Mutating an antibody Fv against a TnsA endonuclease N-terminal domain-containing protein

The target is a TnsA endonuclease N-terminal domain-containing protein from Gammaproteobacteria.

Target sequence: MSGTFKGLTQAQIDRRLKDGRGQGQGSDYKPFIYTRDVSSLGRSHRLPGSKTRRLHHLLSDLELAIFLTLDRSPHVTDIREQFPMRVEDTVRIAEELGLPHGCYKGTPQVLTSDFLVDFEDPQRPSIAIQAKYSTDLQKPEVNER

Starting Fv, numbered sequentially along each chain: VH: QVQLVQSGAEVKKPGASVKVSCKASGYTFTISLISWVRQAPGQGLEWMGVILNGLYTEYAQKLQGRVTMTTDTSTSTAYMELRSLRSDDTAVYYCARIPSLSNIVWGQGTTVTVSS VL: DIQMTQSPSSLSASVGDRVTITCRASEDIYSILSWYQQKPGKAPKLLIYAADNLKTGVPSRFSGSGSGTDFTLTISSLQPEDFATYYCQQLYGFGTFGQGTKLEIK

Folding the sequences together gives this model.
Amino acid sequence: MSGTFKGLTQAQIDRRLKDGRGQGQGSDYKPFIYTRDVSSLGRSHRLPGSKTRRLHHLLSDLELAIFLTLDRSPHVTDIREQFPMRVEDTVRIAEELGLPHGCYKGTPQVLTSDFLVDFEDPQRPSIAIQAKYSTDLQKPEVNER
Amino acid sequence: QVQLVQSGAEVKKPGASVKVSCKASGYTFTISLISWVRQAPGQGLEWMGVILNGLYTEYAQKLQGRVTMTTDTSTSTAYMELRSLRSDDTAVYYCARIPSLSNIVWGQGTTVTVSS
Amino acid sequence: DIQMTQSPSSLSASVGDRVTITCRASEDIYSILSWYQQKPGKAPKLLIYAADNLKTGVPSRFSGSGSGTDFTLTISSLQPEDFATYYCQQLYGFGTFGQGTKLEIK
Repeated sequence: MSGTFKGLTQAQIDRRLKDGRGQGQGSDYKPFIYTRDVSSLGRSHRLPGSKTRRLHHLLSDLELAIFLTLDRSPHVTDIREQFPMRVEDTVRIAEELGLPHGCYKGTPQVLTSDFLVDFEDPQRPSIAIQAKYSTDLQKPEVNER
Repeated sequence: QVQLVQSGAEVKKPGASVKVSCKASGYTFTISLISWVRQAPGQGLEWMGVILNGLYTEYAQKLQGRVTMTTDTSTSTAYMELRSLRSDDTAVYYCARIPSLSNIVWGQGTTVTVSS
Repeated sequence: DIQMTQSPSSLSASVGDRVTITCRASEDIYSILSWYQQKPGKAPKLLIYAADNLKTGVPSRFSGSGSGTDFTLTISSLQPEDFATYYCQQLYGFGTFGQGTKLEIK
């Protein structure tokens, strides 16, 4: 079973958000997508993070490699995987740029950043990291704290 | 299909700096991991550092303070600058793009010779 | 930096032999290790990724195994074109390489 990934209905999106997915920081953060939420599209990994003291949900070997790099950095204080972007914002940005926005049965889908990274220096903004090499420009880069 | 084309060979004196370019053809750097690796004559491969999305860098401890890696997304070009060159910096310098662990694309290499 | 210790540093073998090359990481790198083949004057060529996954187009006589700190590349029946230098690389920040193993065919 390779790559059969279905979108979410509005009710499913609302339930995830109500459950607190995409919220919190450090050990309290809940990713929008857990490893259990996907059909096995490839190798996935669950690892304790040394900085966050929680189990991280990584959906590919490349995400694992990036996570391990970030988790060892003395400058990084938090790593939030599968960070959801606001649907209202991504739809608006897609319209402004003339780009298609992912939909499933009429429901705009939640775009996620593979990682959102915070730094120890409070003047250094947070960065968003996408691990995929792609011609697909559906996910905007987010370079904020 | 992505190809990485690096800038040409350079000859430098000790104490100078070198800046090697690595231009992607076929697609942009907007979502990419770019690694830099060098190989001295007759020696093994030495990892120099990585730049993620043009923003996050990690450098080899040995090179910390002498190396800077940047990107220019408008030209799809990555740069590696090595300062305060020494004769033992003579090497072939490679860039590598890693869209996935299964698909690593290497540049052709740039020979940098440091001699007095 | 995570140190990778590769052994042996050189190896002579005959066509048809089974060859084994090892890498040891100074820290747990899970399975995030790649194996490369490099011939003189050329950029390295990926053989194995994520410890045990054969890159498309690489002959099936190549295989990888291991996790954690100890990893092995095996060539099950050596061919003349396998003369090369082999490297492991841990991919923490796309990081350090082993010292290399020069394989010479008798």

The structures and binding outcomes here are all predictions, with no experimental measurements behind them.

1. The VL Y92P variant is predicted to bind more strongly than the starting design. In CDR-L3, tyrosine lies against target Leu68 and Arg72, whereas proline keeps only Leu68. Elsewhere, VH Leu55 picks up target Ile127. Proline restricts the backbone, so it may help by setting the loop's shape. This design becomes the running best.

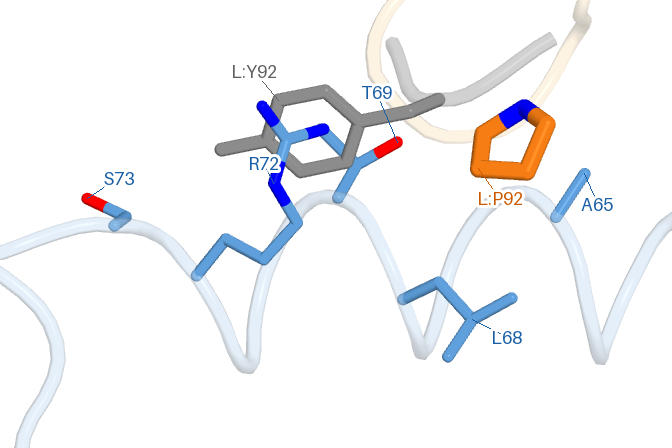
VL Y92P, with the old side chain in gray, the new one in orange, and target residues including Leu68 and Arg72 in blue. Here and below, any dashes link polar atoms that lie close in one sampled model; the text goes by what most predictions agree on, which may be fewer bonds.

2. Predicted binding with VH Y56H + VH L101P + VL P92Q worsens sharply. In the running best, VH Tyr56 contacts target Leu70 and Phe119 and hydrogen-bonds to Ser73, VH Leu101 meets target Asp61 and Leu62, and VL Pro92 meets target Leu68. The variant cannot be placed reliably, so the damage cannot be traced to one mutation.

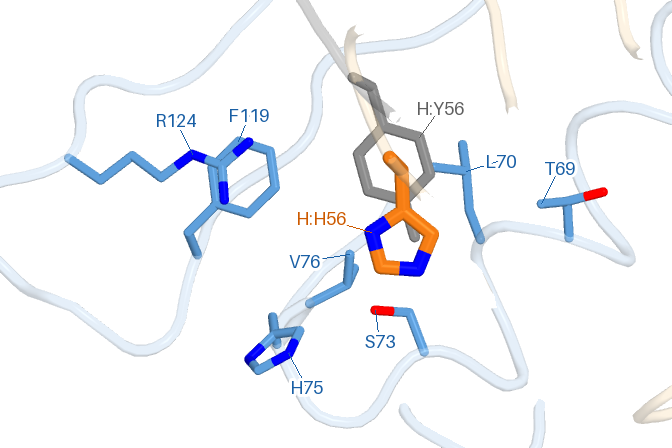
VH Y56H with target Leu70, Ser73 and Phe119.

3. With VH S100A + VL F94D, the modelled association seems to hold. Before and after, VH position 100 only grazes target Leu62 and VL position 94 only grazes target Thr69, which may explain the tolerance. VL Pro92 loses target Leu68. The running best stays.

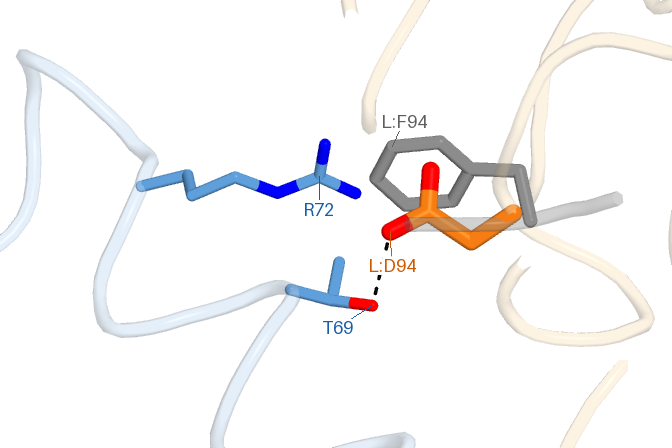
VL F94D with target Thr69 and Arg72.

4. The binder bearing VH I98P is expected to stick about as well as the running best. Either residue at this CDR-H3 position merely brushes target Leu62. New contacts, including a backbone hydrogen bond from VL Asp28 to target Arg72, may offset losses such as the one from VL Gly93 to target Thr69. The mutation is not kept.

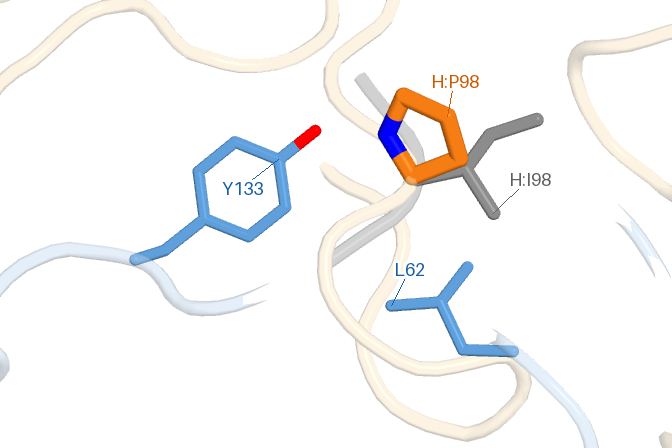
VH I98P with target Leu62 and Tyr133.

5. The VH Y56S + VH P99G + VL N53E variant is expected to bind far more weakly than the running best. No dependable binding geometry emerges. VH Pro99 and VL Asn53 make only marginal contacts beforehand, so the likeliest cause is removing the VH Tyr56 ring from target Leu70 and Phe119, though glycine could also loosen CDR-H3.

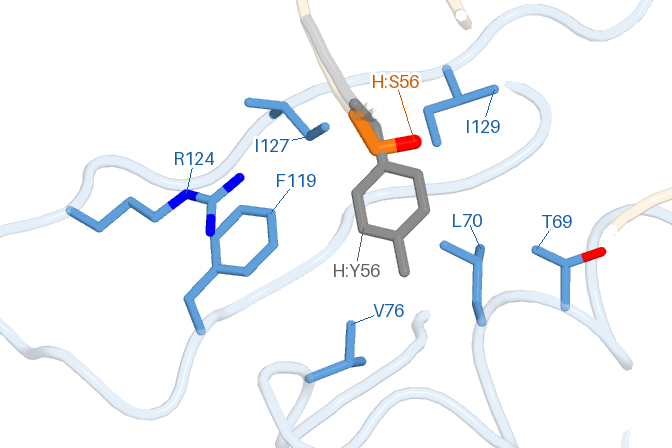
VH Y56S laid onto the earlier design's pose, with target Leu70 and Phe119.

6. Computed binding with VH L55F + VH L101K worsens greatly. VH Leu55 rests on target Ile127, but phenylalanine only skims Ala128. At VH 101, lysine gives up leucine's contacts with target Asp61 and Leu62 and hardly reaches Gly42 and Arg43. Hydrogen bonds to target Ser73 and Thr69 also disappear, and new packing elsewhere apparently cannot compensate.

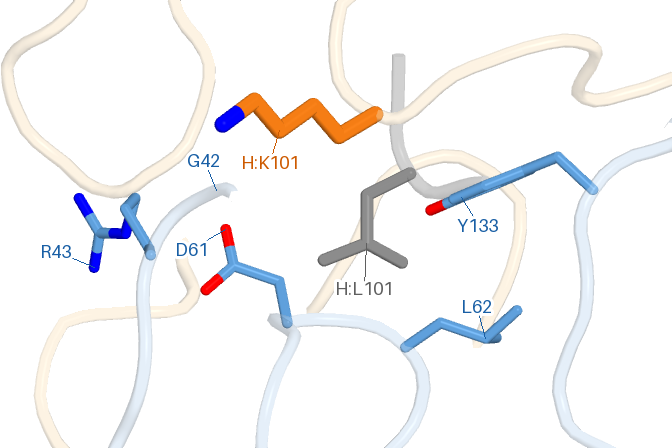
VH L101K with target Arg43, Asp61 and Leu62.

7. With VH Y56R + VH E58T, the predicted association seems to deteriorate badly. VH Arg56 replaces a ring on hydrophobic target Leu70 and Phe119 with a positive charge near target Arg124, probably adding repulsion to lost packing. VH position 58 loses only a faint contact with target Ser73. Nearby, VH Asn53 lets go of target Ile129 and Gln130.

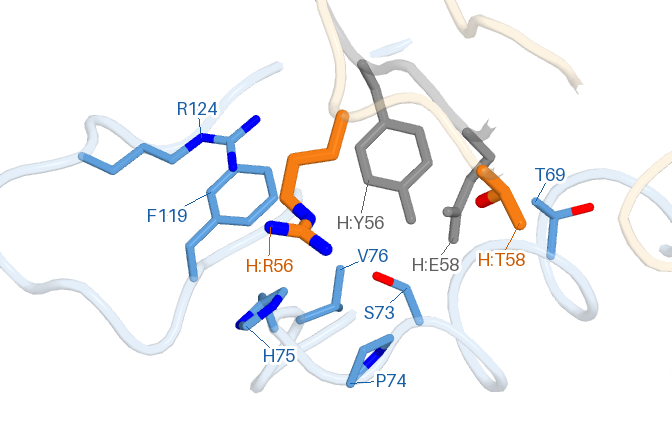
VH Y56R + VH E58T with target Ser73, Phe119 and Arg124.

8. The binder bearing VH Y56F + VL E27Y is predicted to stick better than the running best. VH Phe56 keeps target Leu70 and Phe119 and now packs against Ser73, suggesting that the ring matters more than tyrosine's hydrogen bond. VL Tyr27 forfeits the salt bridge to target Arg72 and finds no stable contact, while VL Ser31 gains a hydrogen bond to target Arg43. Neither mutation can be credited alone, and both carry forward.

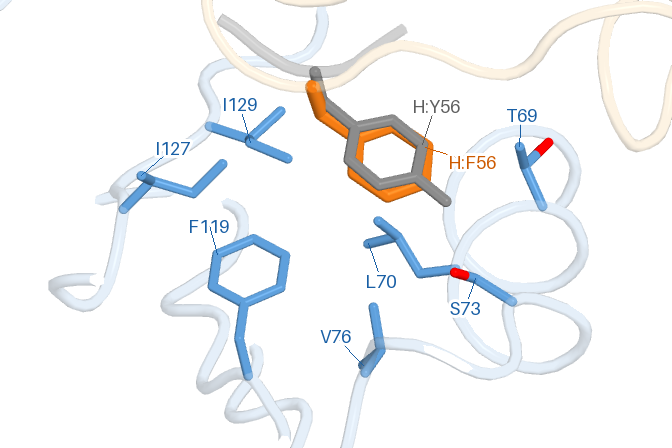
VH Y56F with target Leu70, Ser73 and Phe119.

9. The VH L33K + VH P99A + VL P92K variant is predicted to bind much more weakly than the running best. Its placement on the target is unresolved. The lysines replace residues touching target Ile66 and Leu68, so putting charges against this nonpolar helix surface is a plausible cause.

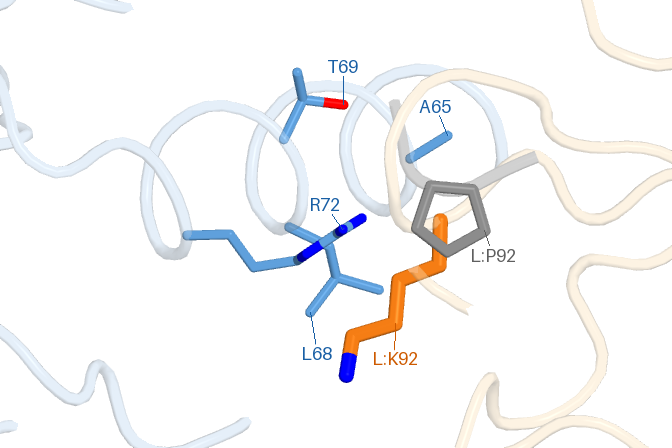
VL P92K laid onto the earlier design's pose, with target Leu68 and Arg72.

10. Modelled binding with VH R97K + VH L101I + VL I32R worsens severely. VL Ile32 sits against target Asp61, Leu64 and Ala65. Arginine instead reaches target Leu68, the Pro48 backbone and Asp71, forming a salt bridge with the last. The binder shifts: VH position 101 moves to target Leu64, VH position 97 loses its light touch on target Tyr133, and CDR-H2 loses packing on target Ile127 and Ile129. The new polar contacts seem a poor trade.

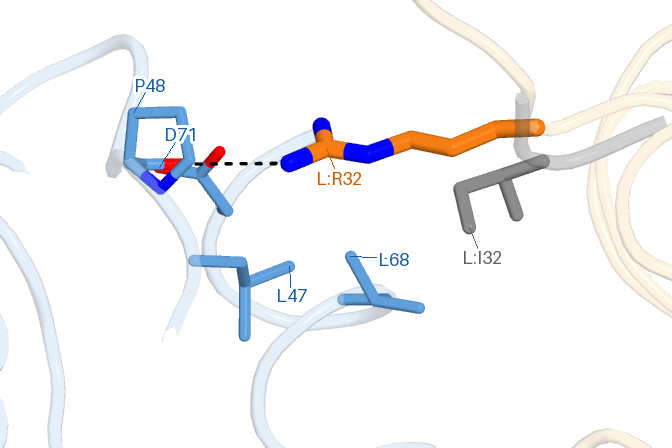
VL I32R, with the old binder laid onto the new pose, beside target Pro48, Leu68 and Asp71.

11. With VH L33P + VH N53S + VH L55R, the computed association seems to improve. VH Pro33 in CDR-H1 keeps target Ile66 and adds Leu62. VH Ser53 preserves asparagine's contact with target Ile129 and its hydrogen bond to the Gln130 backbone. VH Arg55 still lies on target Ile127, probably through its aliphatic stem, and VH Phe56 gains target Ile129. The extra packing may explain the gain, and all three mutations join the running best.

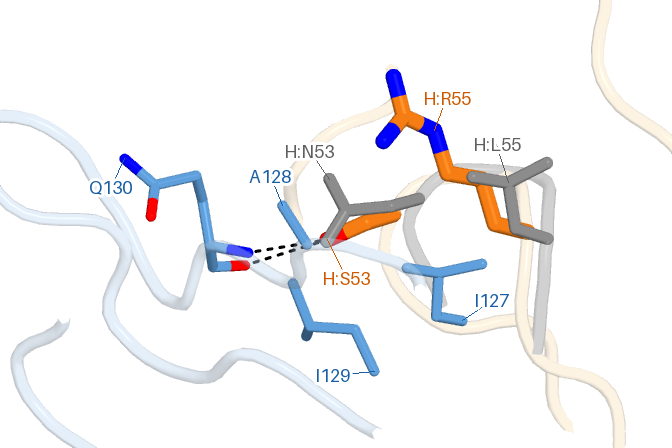
VH L55R + VH N53S with target Ile127, Ile129 and Gln130.

12. The binder bearing VH P99T + VL N53K is expected to stick about as well as the running best. VH position 99 stays at the fringe of target Leu62 and Lys132. VL Lys53 brings a like charge near target Arg43 without an evident net cost. VL Tyr27 gains target Arg72, while VH Pro33 loses target Leu62. Neither mutation is kept.

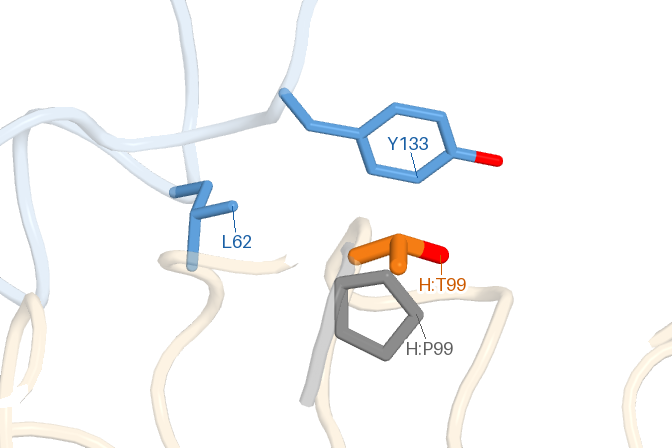
VH P99T with target Leu62 and Tyr133.

13. The VH P33T + VL S31R + VL F94K variant is predicted to bind more weakly than the running best. VH Thr33 loses target Leu62 and scarcely meets Ile66, while VL Arg31 sits near the like-charged target Arg43. VL Phe94, peripheral when mutated in design 3, now covers target Leu62, Ala65 and Ile66, and lysine retains none of this. Any of the three could contribute.

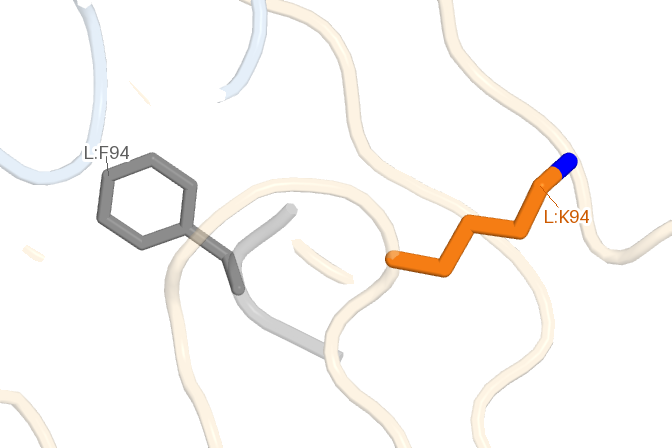
VL F94K, with the old binder laid onto the new pose and no target residue close enough to draw.

14. Predicted binding with VH S53G + VH F56N + VL I32V worsens. VH Gly53 loses the hydrogen bond to target Gln130 and most contact with Ile129. Small, polar VH Asn56 only grazes the hydrophobic patch that phenylalanine covers. VL Val32 keeps target Leu64 and Ala65 but misses Leu68. All three side chains shrink, probably leaving the interface underpacked.

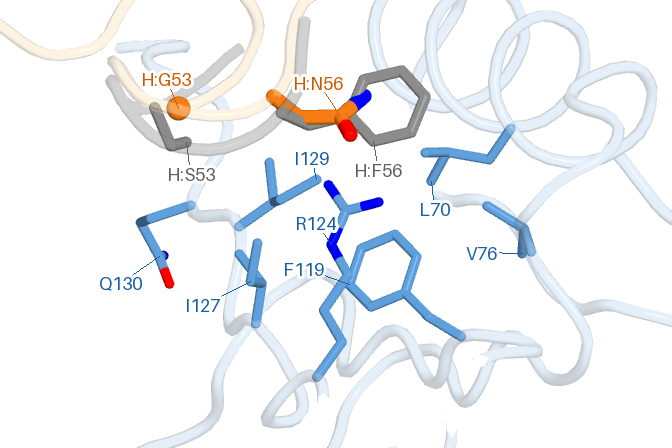
VH F56N + VH S53G with target Leu70, Phe119, Ile129 and Gln130.

Design 11 is the best overall, carrying VH L33P + N53S + L55R + Y56F and VL E27Y + Y92P. It is predicted to bind far better than the start, with moderate confidence in the modelled interface.

Final sequence: VH: QVQLVQSGAEVKKPGASVKVSCKASGYTFTISPISWVRQAPGQGLEWMGVILSGRFTEYAQKLQGRVTMTTDTSTSTAYMELRSLRSDDTAVYYCARIPSLSNIVWGQGTTVTVSS VL: DIQMTQSPSSLSASVGDRVTITCRASYDIYSILSWYQQKPGKAPKLLIYAADNLKTGVPSRFSGSGSGTDFTLTISSLQPEDFATYYCQQLPGFGTFGQGTKLEIK

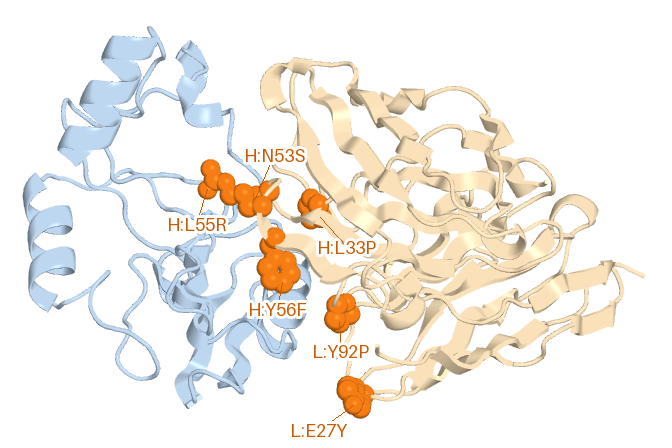
The final complex, with the target in pale blue, the binder in pale orange and the side chains that differ from the start as orange spheres.

The predictions favor a largely hydrophobic interface. In CDR-H2, that means an aromatic ring at VH 56 against target Leu70, Phe119, Ile127 and Ile129, a small polar residue at VH 53 for the target Gln130 backbone, and an aliphatic stretch at VH 55 over target Ile127. Along the target helix from Asp61 to Leu68, they favor proline at VH 33 and VL 92, leucine at VH 101 and isoleucine at VL 32. Phenylalanine at VL 94 adds packing there, though its value seems to depend on context.

Designs tend to fare worse in the predictions when they put polar or charged residues at VH 56, or lysine or arginine at those helix-facing positions. Most of this evidence comes from combined mutations, so the preference at each position is an inference.